Side-chain substitutions in an antibody Fv against a bacterial DUF3892 domain

The starting design is an antibody Fv, a heavy chain (HC) paired with a light chain (LC), and it has no reliably modelled position on its target, a bacterial DUF3892 domain-containing protein. All structures and binding effects here are computed, not measured. Residues are numbered sequentially along each chain.

Target sequence: MNKVTCITKPNRDSRYDAIQKLAGTKEDDGGRWSCTRQECVAYIEKGYKFYVNVSGHKVYLIVGTSANGNKYVRTDPDQDAADNLLSLPECP

Starting design: VH: QVQLQESGAELVRPGASVKLSCKASGYTFTKYIMNWVKQRPGQGLEWIGNILPRTGGTNYNQKFKDKATLTVDKSSNTAYIQLSSPTSEDSAVYYCTRGAIILDYWGQGTTLTVSA VL: DIQLTQSPALMSASPGEKVTMTCSASSSVAAVYWYQQKPRSSPKPWIYLTSKLVSGVPARFSGSGSGTSYSLTISSMEAEDAATYYCQQNNDLPLTFGGGTKLELK

Modelled complex:
């Protein structure tokens, strides 16, 4: 299980399809990870689990497809309490 | 416009269970985490726990795990906190407040007084 | 639990003075959130993600910090700024608040 703790996007008002990079920690050993949008999409499609912690509620990431056919990452709308992924701090 | 309307002030005897309510309006109740926060006179704010109305899932501050029970009624857009076996330490203002990132809307607070 | 320590607990400022209050975390957090509370009123969200003003908050307010050290600054004190200010973290559960800084008009 991979906890997302920060994202990189072009500006504050960017939506899911503009997220460029994600980073966070692994549950099993506390190790840090980072990935580009494309890498994260590939991991999710291979069955790896990524989530944001929304005040103790895990909201899993899924792969979305933009109008142009480009894949991106977003929170699962069936589990999403708020738009919490987009509100994460910028990765250093 | 978002509003959180809490139930009125309560005066209870020690040991008499009490249930406070928070009725939400102006937004999609099931999509936002509801929190409960305690404030004693002259003291700061203590987070009791939260609930996601869509699932009923809860998280509790360990300090309050045996004191407080959080529930929702999705049909009436109402969140509840039940306090078991109240003592004078439970006399406080109780707020419901919405949010996951920032607590963006707060109820007006319910004053609970536990008599001797 | 992440403990937040606010300093000072009580302070006074005259109109026009610069005010700075601090919030120190017992371990590193990604951001802090600030609330203003006046007597007999609910806390109001004031600053989010460390430095971003909630809509309607006067521009004289600012927030800064990182890691374990954060601050709220008022560039020029106004009478309406007299209140208690709380910082909060949501990095770990339980959510925790600082003990508050009560700011009085001198």
């Amino acid at each position: 299980m991979n906890k997302v703790t920060c994202i990189t996007k072009p500006n504050r008002d960017s939506r899911y399809d503009a997220i460029q990079k994600l980073a966070g920690t692994k549950e099993d050993d506390g190790g840090r990870w980072s990935c580009t949008r494309q890498e994260c999409v590939a991991y999710i499609e291979k069955g790896y689990k990524f989530y944001v912690n929304v005040s103790g509620h895990k909201v899993y990431l899924i792969v979305g497809t933009s109008a142009n056919g480009n894949k991106y990452v977003r929170t699962d709308p069936d589990q999403d309490a708020a738009d919490n992924l987009l509100s994460l701090p910028e990765c250093p | 416009q978002v509003q959180l309307q809490e139930s009125g002030a309560e005066l209870v005897r020690p040991g008499a269970s009490v249930k406070l309510s928070c009725k939400a309006s102006g937004y999609t109740f099931t999509k936002y985490i509801m929190n409960w926060v305690k404030q004693r006179p002259g003291q700061g704010l203590e987070w009791i726990g939260n609930i996601l109305p869509r699932t009923g899932g809860t998280n509790y501050n360990q300090k309050f795990k045996d004191k407080a029970t959080l529930t929702v009624d999705k049909s009436s857009n109402t969140a509840y906190i039940q306090l078991s076996s109240p003592t004078s330490e439970d006399s406080a203002v109780y707020y419901c407040t919405r949010g996951a990132i920032i607590l963006d809307y707060w109820g007006q607070g319910t004053t609970l007084t536990v008599s001797a | 639990d992440i403990q937040l320590t606010q300093s000072p607990a009580l302070m006074s400022a005259s109109p026009g003075e610069k005010v700075t209050m601090t919030c120190s975390a017992s371990s590193s957090v990604a951001a802090v959130y600030w609330y203003q509370q006046k007597p007999r009123s609910s806390p109001k969200p004031w600053i989010y993600l460390t430095s971003k003003l909630v809509s309607g908050v006067p521009a004289r307010f600012s927030g800064s910090g990182s890691g374990t050290s954060y601050s709220l600054t008022i560039s020029s004190m106004e009478a309406e700024d007299a209140a208690t200010y709380y910082c909060q973290q949501n990095n770990d559960l339980p959510l925790t608040f600082g003990g508050g800084t009560k700011l009085e008009l001198k």

The first candidate carries HC Y32H and I33L in CDR-H1 and is a poorer predicted binder. Neither version settles into a dependable pose, so contacts cannot explain the difference. The starting design remains the parent sequence, the best so far, on which each candidate is built.

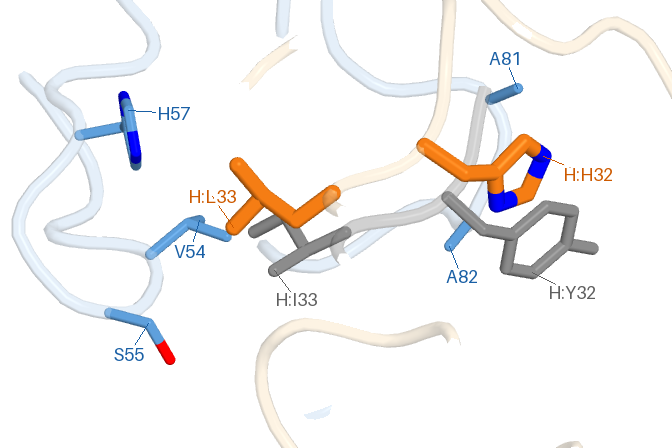
HC Y32H and I33L near target V54, H57, A81 and A82, with old side chains gray, new ones orange and target residues blue. The close-ups each come from a single predicted structure, whose polar contacts are dashed; a bond that most other predictions lack is treated as absent in the text.

HC K31H with I33H is predicted to weaken binding. Histidines replace a charged and an aliphatic side chain, but placement is still too uncertain to say why that hurts. Both are dropped.

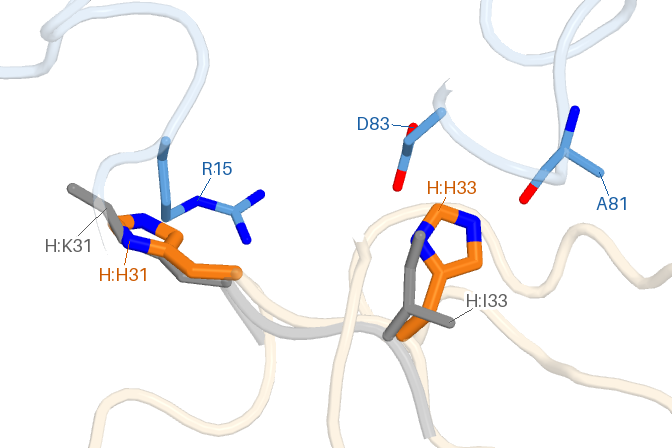
HC K31H and I33H near target R15, A81 and D83, with the old binder laid onto the new pose.

LC K52D, in CDR-L2, leaves predicted affinity about the same. With the binding mode unresolved before and after, this charge reversal teaches little and is not kept.

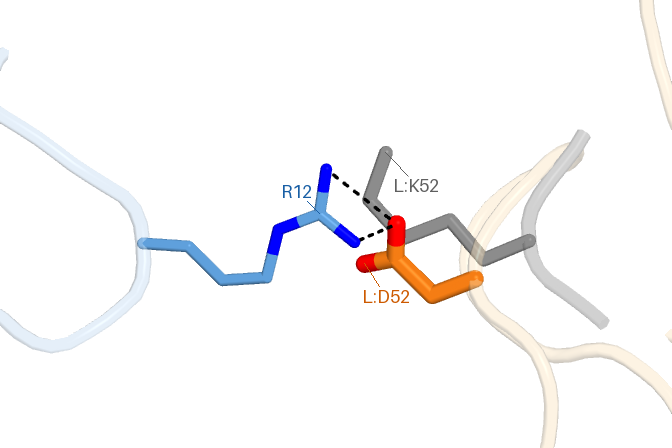
LC K52D with target R12.

HC L52W and R54Y, in CDR-H2, are predicted to stabilize the complex. A definite pose emerges, in which HC W52 lies against target H57, V59 and Q79, and HC Y54 also meets Q79. Broad aromatic rings plausibly suit this patch of strand and loop, although their separate contributions are unknown. This becomes the parent sequence.

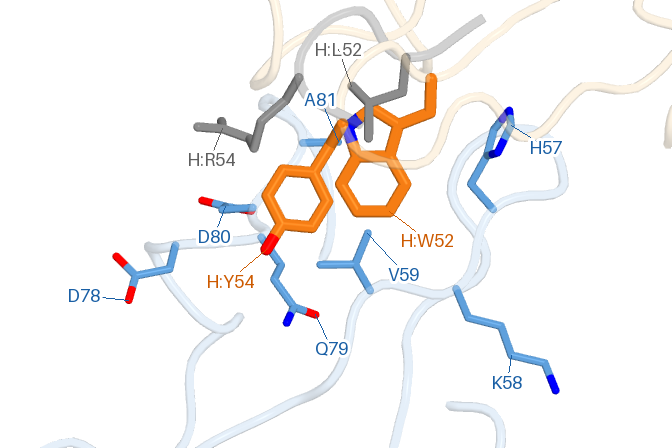
HC L52W and R54Y with target H57, V59, Q79 and neighboring residues.

With HC I51W, predicted affinity decreases sharply. The isoleucine only grazes target H57, yet with tryptophan the model no longer places the antibody reliably. This position usually faces into the antibody, so a bulky ring may distort CDR-H2. Isoleucine stays.

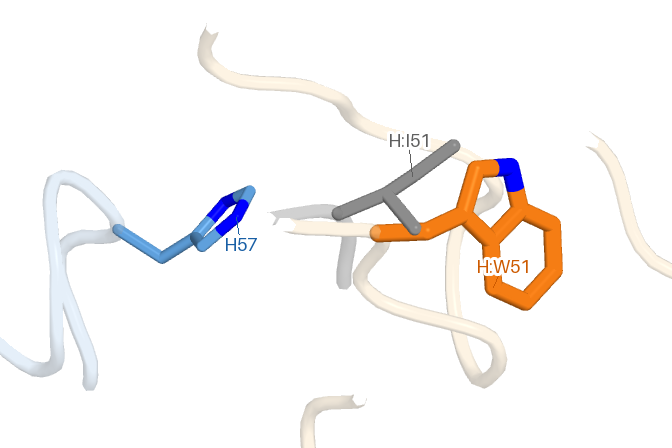
HC I51W with target H57.

Combining HC G57L in CDR-H2 with A100G in CDR-H3 gives a much better predicted binder. HC position 57 just brushes target H57 either way. HC A100 rests on target V54 and hydrogen-bonds through its backbone to S55, whereas glycine only skims V54, S55, A82 and N84. Meanwhile HC K31 trades a backbone hydrogen bond with target A82 for a bond to the P77 backbone and packing on D78 and Q79. The local contacts do not explain the gain, which may come from a reseating of the loops. Both substitutions enter the parent sequence.

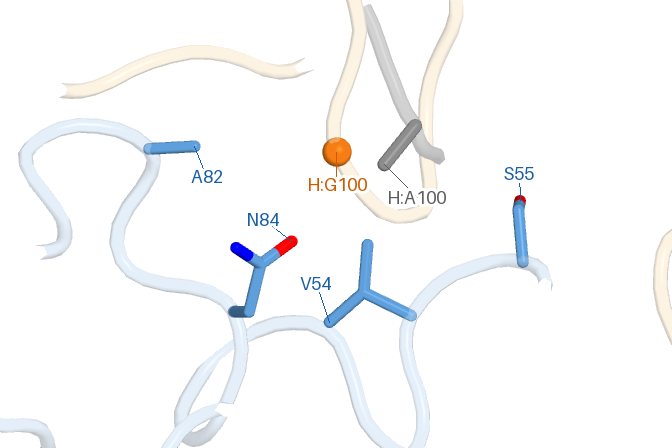
HC A100G with target V54, S55, A82 and N84.

HC N50R plus LC A30K is predicted to destabilize the complex severely. In the parent sequence, HC N50 hydrogen-bonds to target H57 and the S55 backbone, while LC A30 hardly reaches target P89. The candidate has no trustworthy pose. Arginine may be too long for the asparagine's polar niche, but the lysine could share the blame, and neither is kept.

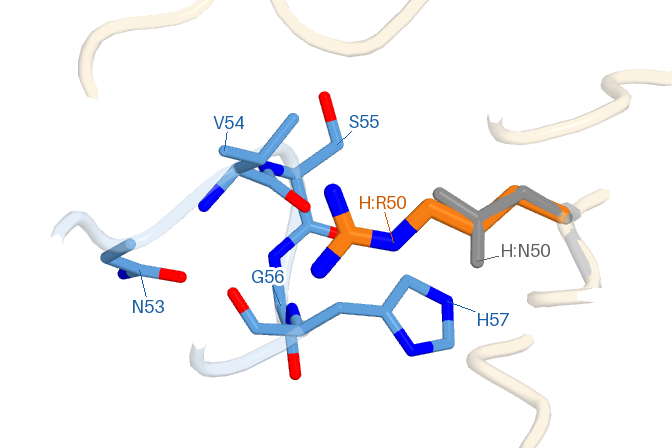
HC N50R near target S55, G56 and H57, with the variant laid onto the earlier design's pose.

LC A30T, in CDR-L1, makes no appreciable difference to predicted binding. Both side chains only graze target P89, suggesting a peripheral position. Alanine is retained.

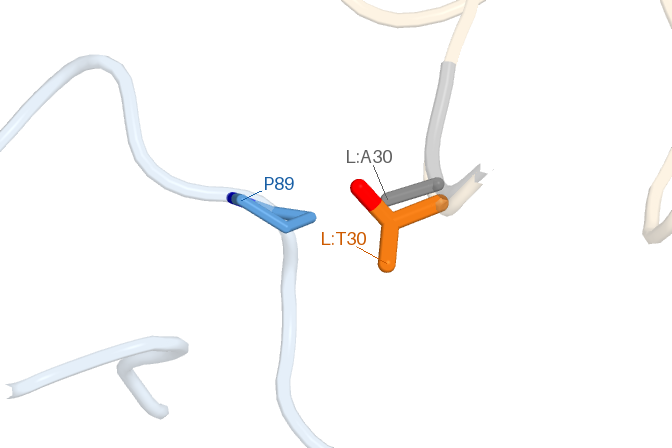
LC A30T with target P89.

The candidate with HC Y32T and Y54L is a far poorer predicted binder and is discarded. HC Y32 covers target A81 and A82 and hydrogen-bonds to the A81 backbone, while threonine scarcely reaches either. Leucine at HC 54 still meets target Q79. The visible loss is at position 32, though both missing rings may matter.

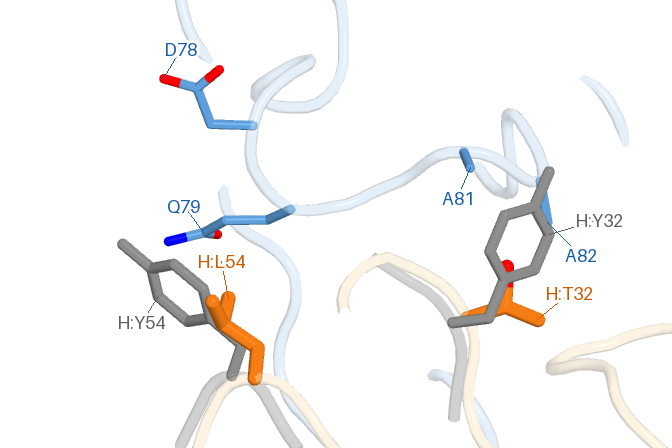
HC Y32T and Y54L with target D78, Q79, A81 and A82.

Predicted affinity holds steady with HC Y32F. Phenylalanine gives up the hydrogen bond but still covers target A81 and A82, which suggests that the ring matters more than the hydroxyl against these small, nonpolar residues. The parent sequence keeps tyrosine.

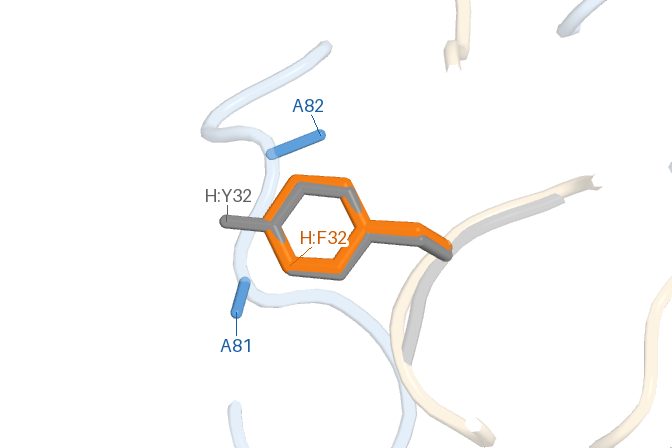
HC Y32F with target A81 and A82.

LC L93Q, in CDR-L3, is predicted to weaken binding. Leucine's packing against target S55 gives way to a hydrogen bond with that residue's backbone. The bond may not repay the lost packing and the cost of ordering and desolvating a long polar side chain, and leucine stays.

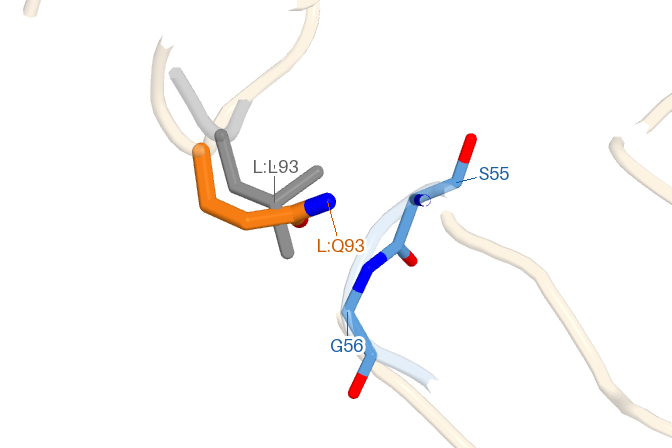
LC L93Q with target S55 and G56.

When HC Y54L is paired with I101S, predicted affinity decreases. HC position 54 keeps its contact with target Q79. HC I101, however, nestles among target V54, N84, S87 and L88, with a backbone hydrogen bond to N84, and serine merely brushes N84. HC I33 also loses contact with target V54. Emptying this partly hydrophobic site is a likely cost, though not an isolated one. The pair is not adopted.

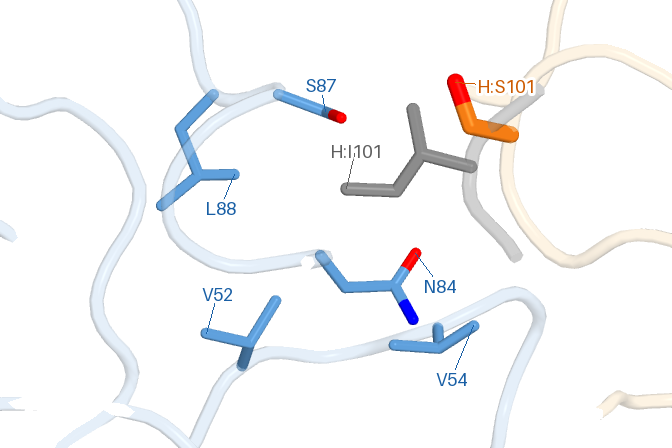
HC I101S with target V52, V54, N84, S87 and L88.

HC Y32E together with Y54V is predicted to weaken binding greatly. The tyrosines' contacts with target A81, A82 and Q79 give way to an uncertain placement of the whole Fv. Both rings are gone, and glutamate may also be unwelcome near the acidic target residues D78 and D80. The tyrosines remain.

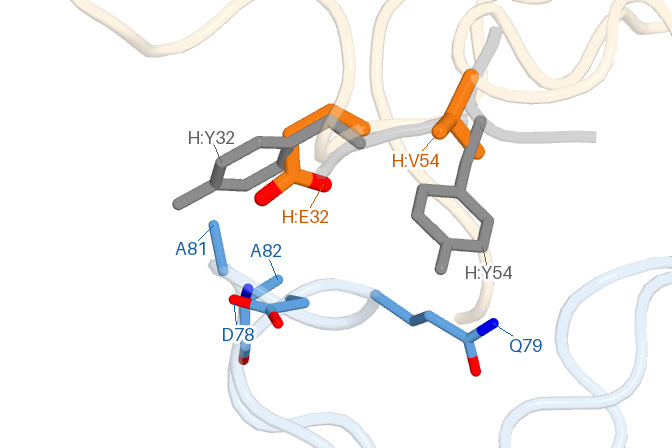
HC Y32E and Y54V with target D78, Q79, A81 and A82.

HC N59H, in CDR-H2, is predicted to strengthen binding. Asparagine hydrogen-bonds to target H57 and the S55 backbone and rests against G56. Histidine instead bonds to the G56 backbone and packs on both G56 and H57. Its ring probably helps by offering a flat face to this exposed turn while keeping a polar anchor. The substitution joins the parent sequence.

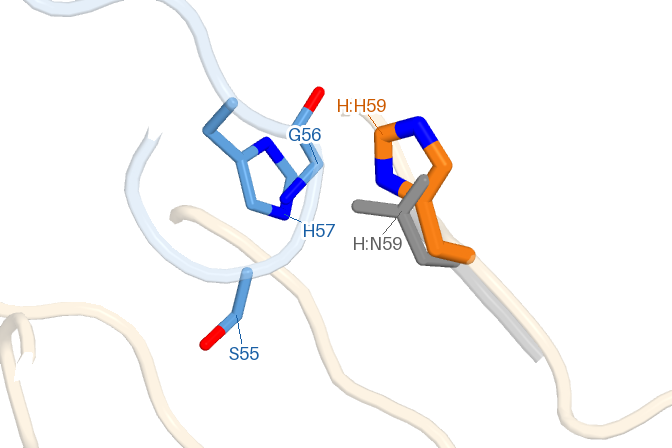
HC N59H with target S55, G56 and H57.

LC L49Y and K52Y yield a much poorer predicted binder. LC L49 spans target S87, L88 and P89, but tyrosine reaches only P89. LC position 52 lies against target R12 in both versions. A rigid ring may fit the leucine's site badly, though the lost positive charge could also count. Neither is carried forward.

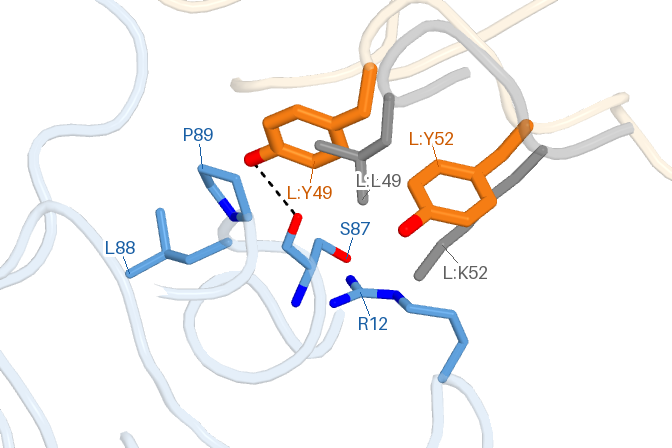
LC L49Y and K52Y with target R12, S87, L88 and P89.

Predicted affinity decreases steeply with HC W52L and I101L. Leucine at HC 52 keeps target H57 but loses V59 and Q79, and leucine at HC 101 loses target L88 and the backbone bond to N84. HC K31 also lets go of target P77, Q79 and D80. New contacts form, from HC Y54 to target D78, the HC G100 backbone to S55 and LC L93 to G56, but apparently do not compensate. Size and branching seem to matter beyond hydrophobicity, and the parent sequence stands.

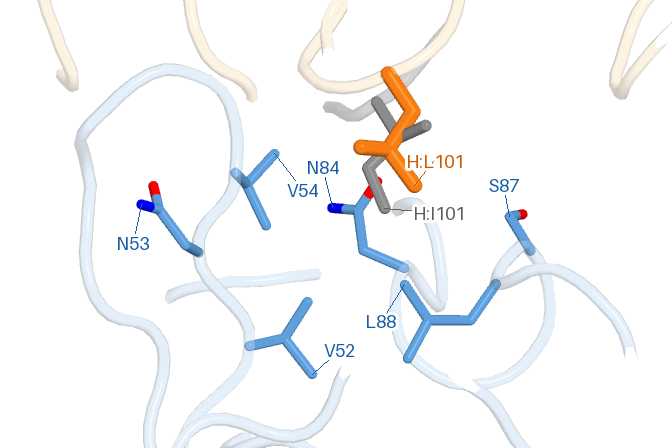
HC I101L with target V54, N84, S87 and L88.

LC A30T, now in the parent sequence containing HC H59, is predicted to leave binding essentially unchanged. The faint contact with target P89 fades, and LC K52 comes off target R12, suggesting that neither contact carries much weight. It is not kept.

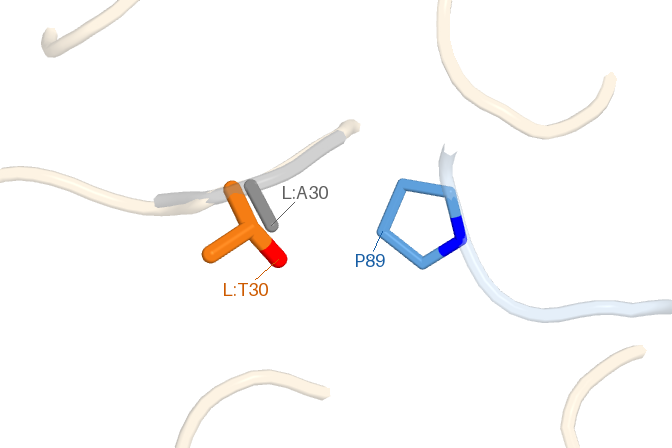
LC A30T with target P89.

HC I51L with LC L93T is about as good a predicted binder as the parent sequence. HC position 51 still grazes target H57, and threonine preserves the packing on target S55 that glutamine did not. Similar bulk at the first site and a compact side chain at the second appear tolerated, but the parent sequence is unchanged.

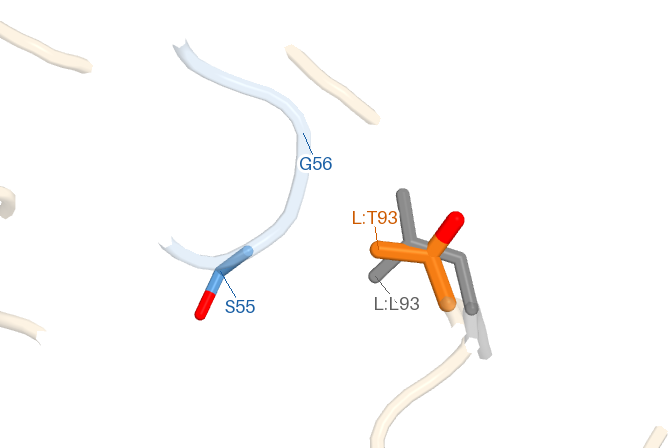
LC L93T with target S55 and G56.

The best design overall carries HC L52W, R54Y, G57L, N59H and A100G, with the LC unaltered. It is a far better predicted binder than the starting design, and its interface is modelled with confidence.

Final design: VH: QVQLQESGAELVRPGASVKLSCKASGYTFTKYIMNWVKQRPGQGLEWIGNIWPYTGLTHYNQKFKDKATLTVDKSSNTAYIQLSSPTSEDSAVYYCTRGGIILDYWGQGTTLTVSA VL: DIQLTQSPALMSASPGEKVTMTCSASSSVAAVYWYQQKPRSSPKPWIYLTSKLVSGVPARFSGSGSGTSYSLTISSMEAEDAATYYCQQNNDLPLTFGGGTKLELK

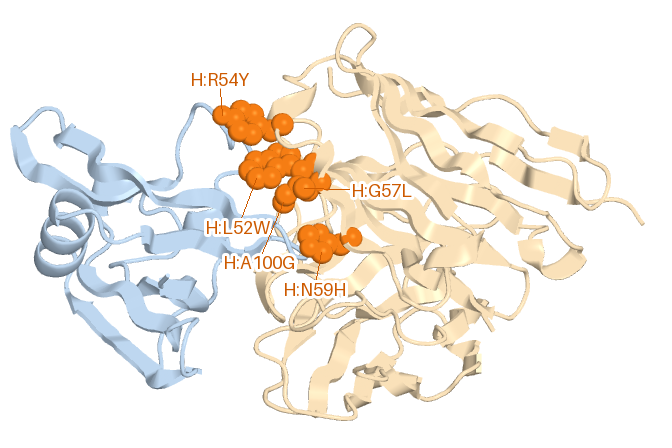
The whole final complex, with the target pale blue, the binder pale orange and side chains that differ from the start as orange spheres.

The predictions favor aromatic cover along the target's 77 to 82 loop and the adjacent strand: tryptophan at HC 52 against target H57, V59 and Q79, tyrosine at HC 54 against Q79, and tyrosine or phenylalanine at HC 32 over A81 and A82. HC K31 runs along the same loop, bonding to its backbone. At the target's S55 to H57 turn, they favor the hydrogen bonds of HC N50 and H59, with packing from leucine or threonine at LC 93, alongside HC I33 and LC L95. Around target V54 and N84 to P89, the preferred side chains are branched and aliphatic, namely isoleucine at HC 101 and leucine at LC 49. HC L57 and G100 are favored as a pair, though their direct contacts are light.

The predictions argue against a bulky ring at HC 51 and glutamine at LC 93. From paired substitutions, and so less certainly, they also disfavor removing the rings at HC 32, 52 and 54, replacing HC I101, and putting arginine at HC 50 or tyrosine at LC 49.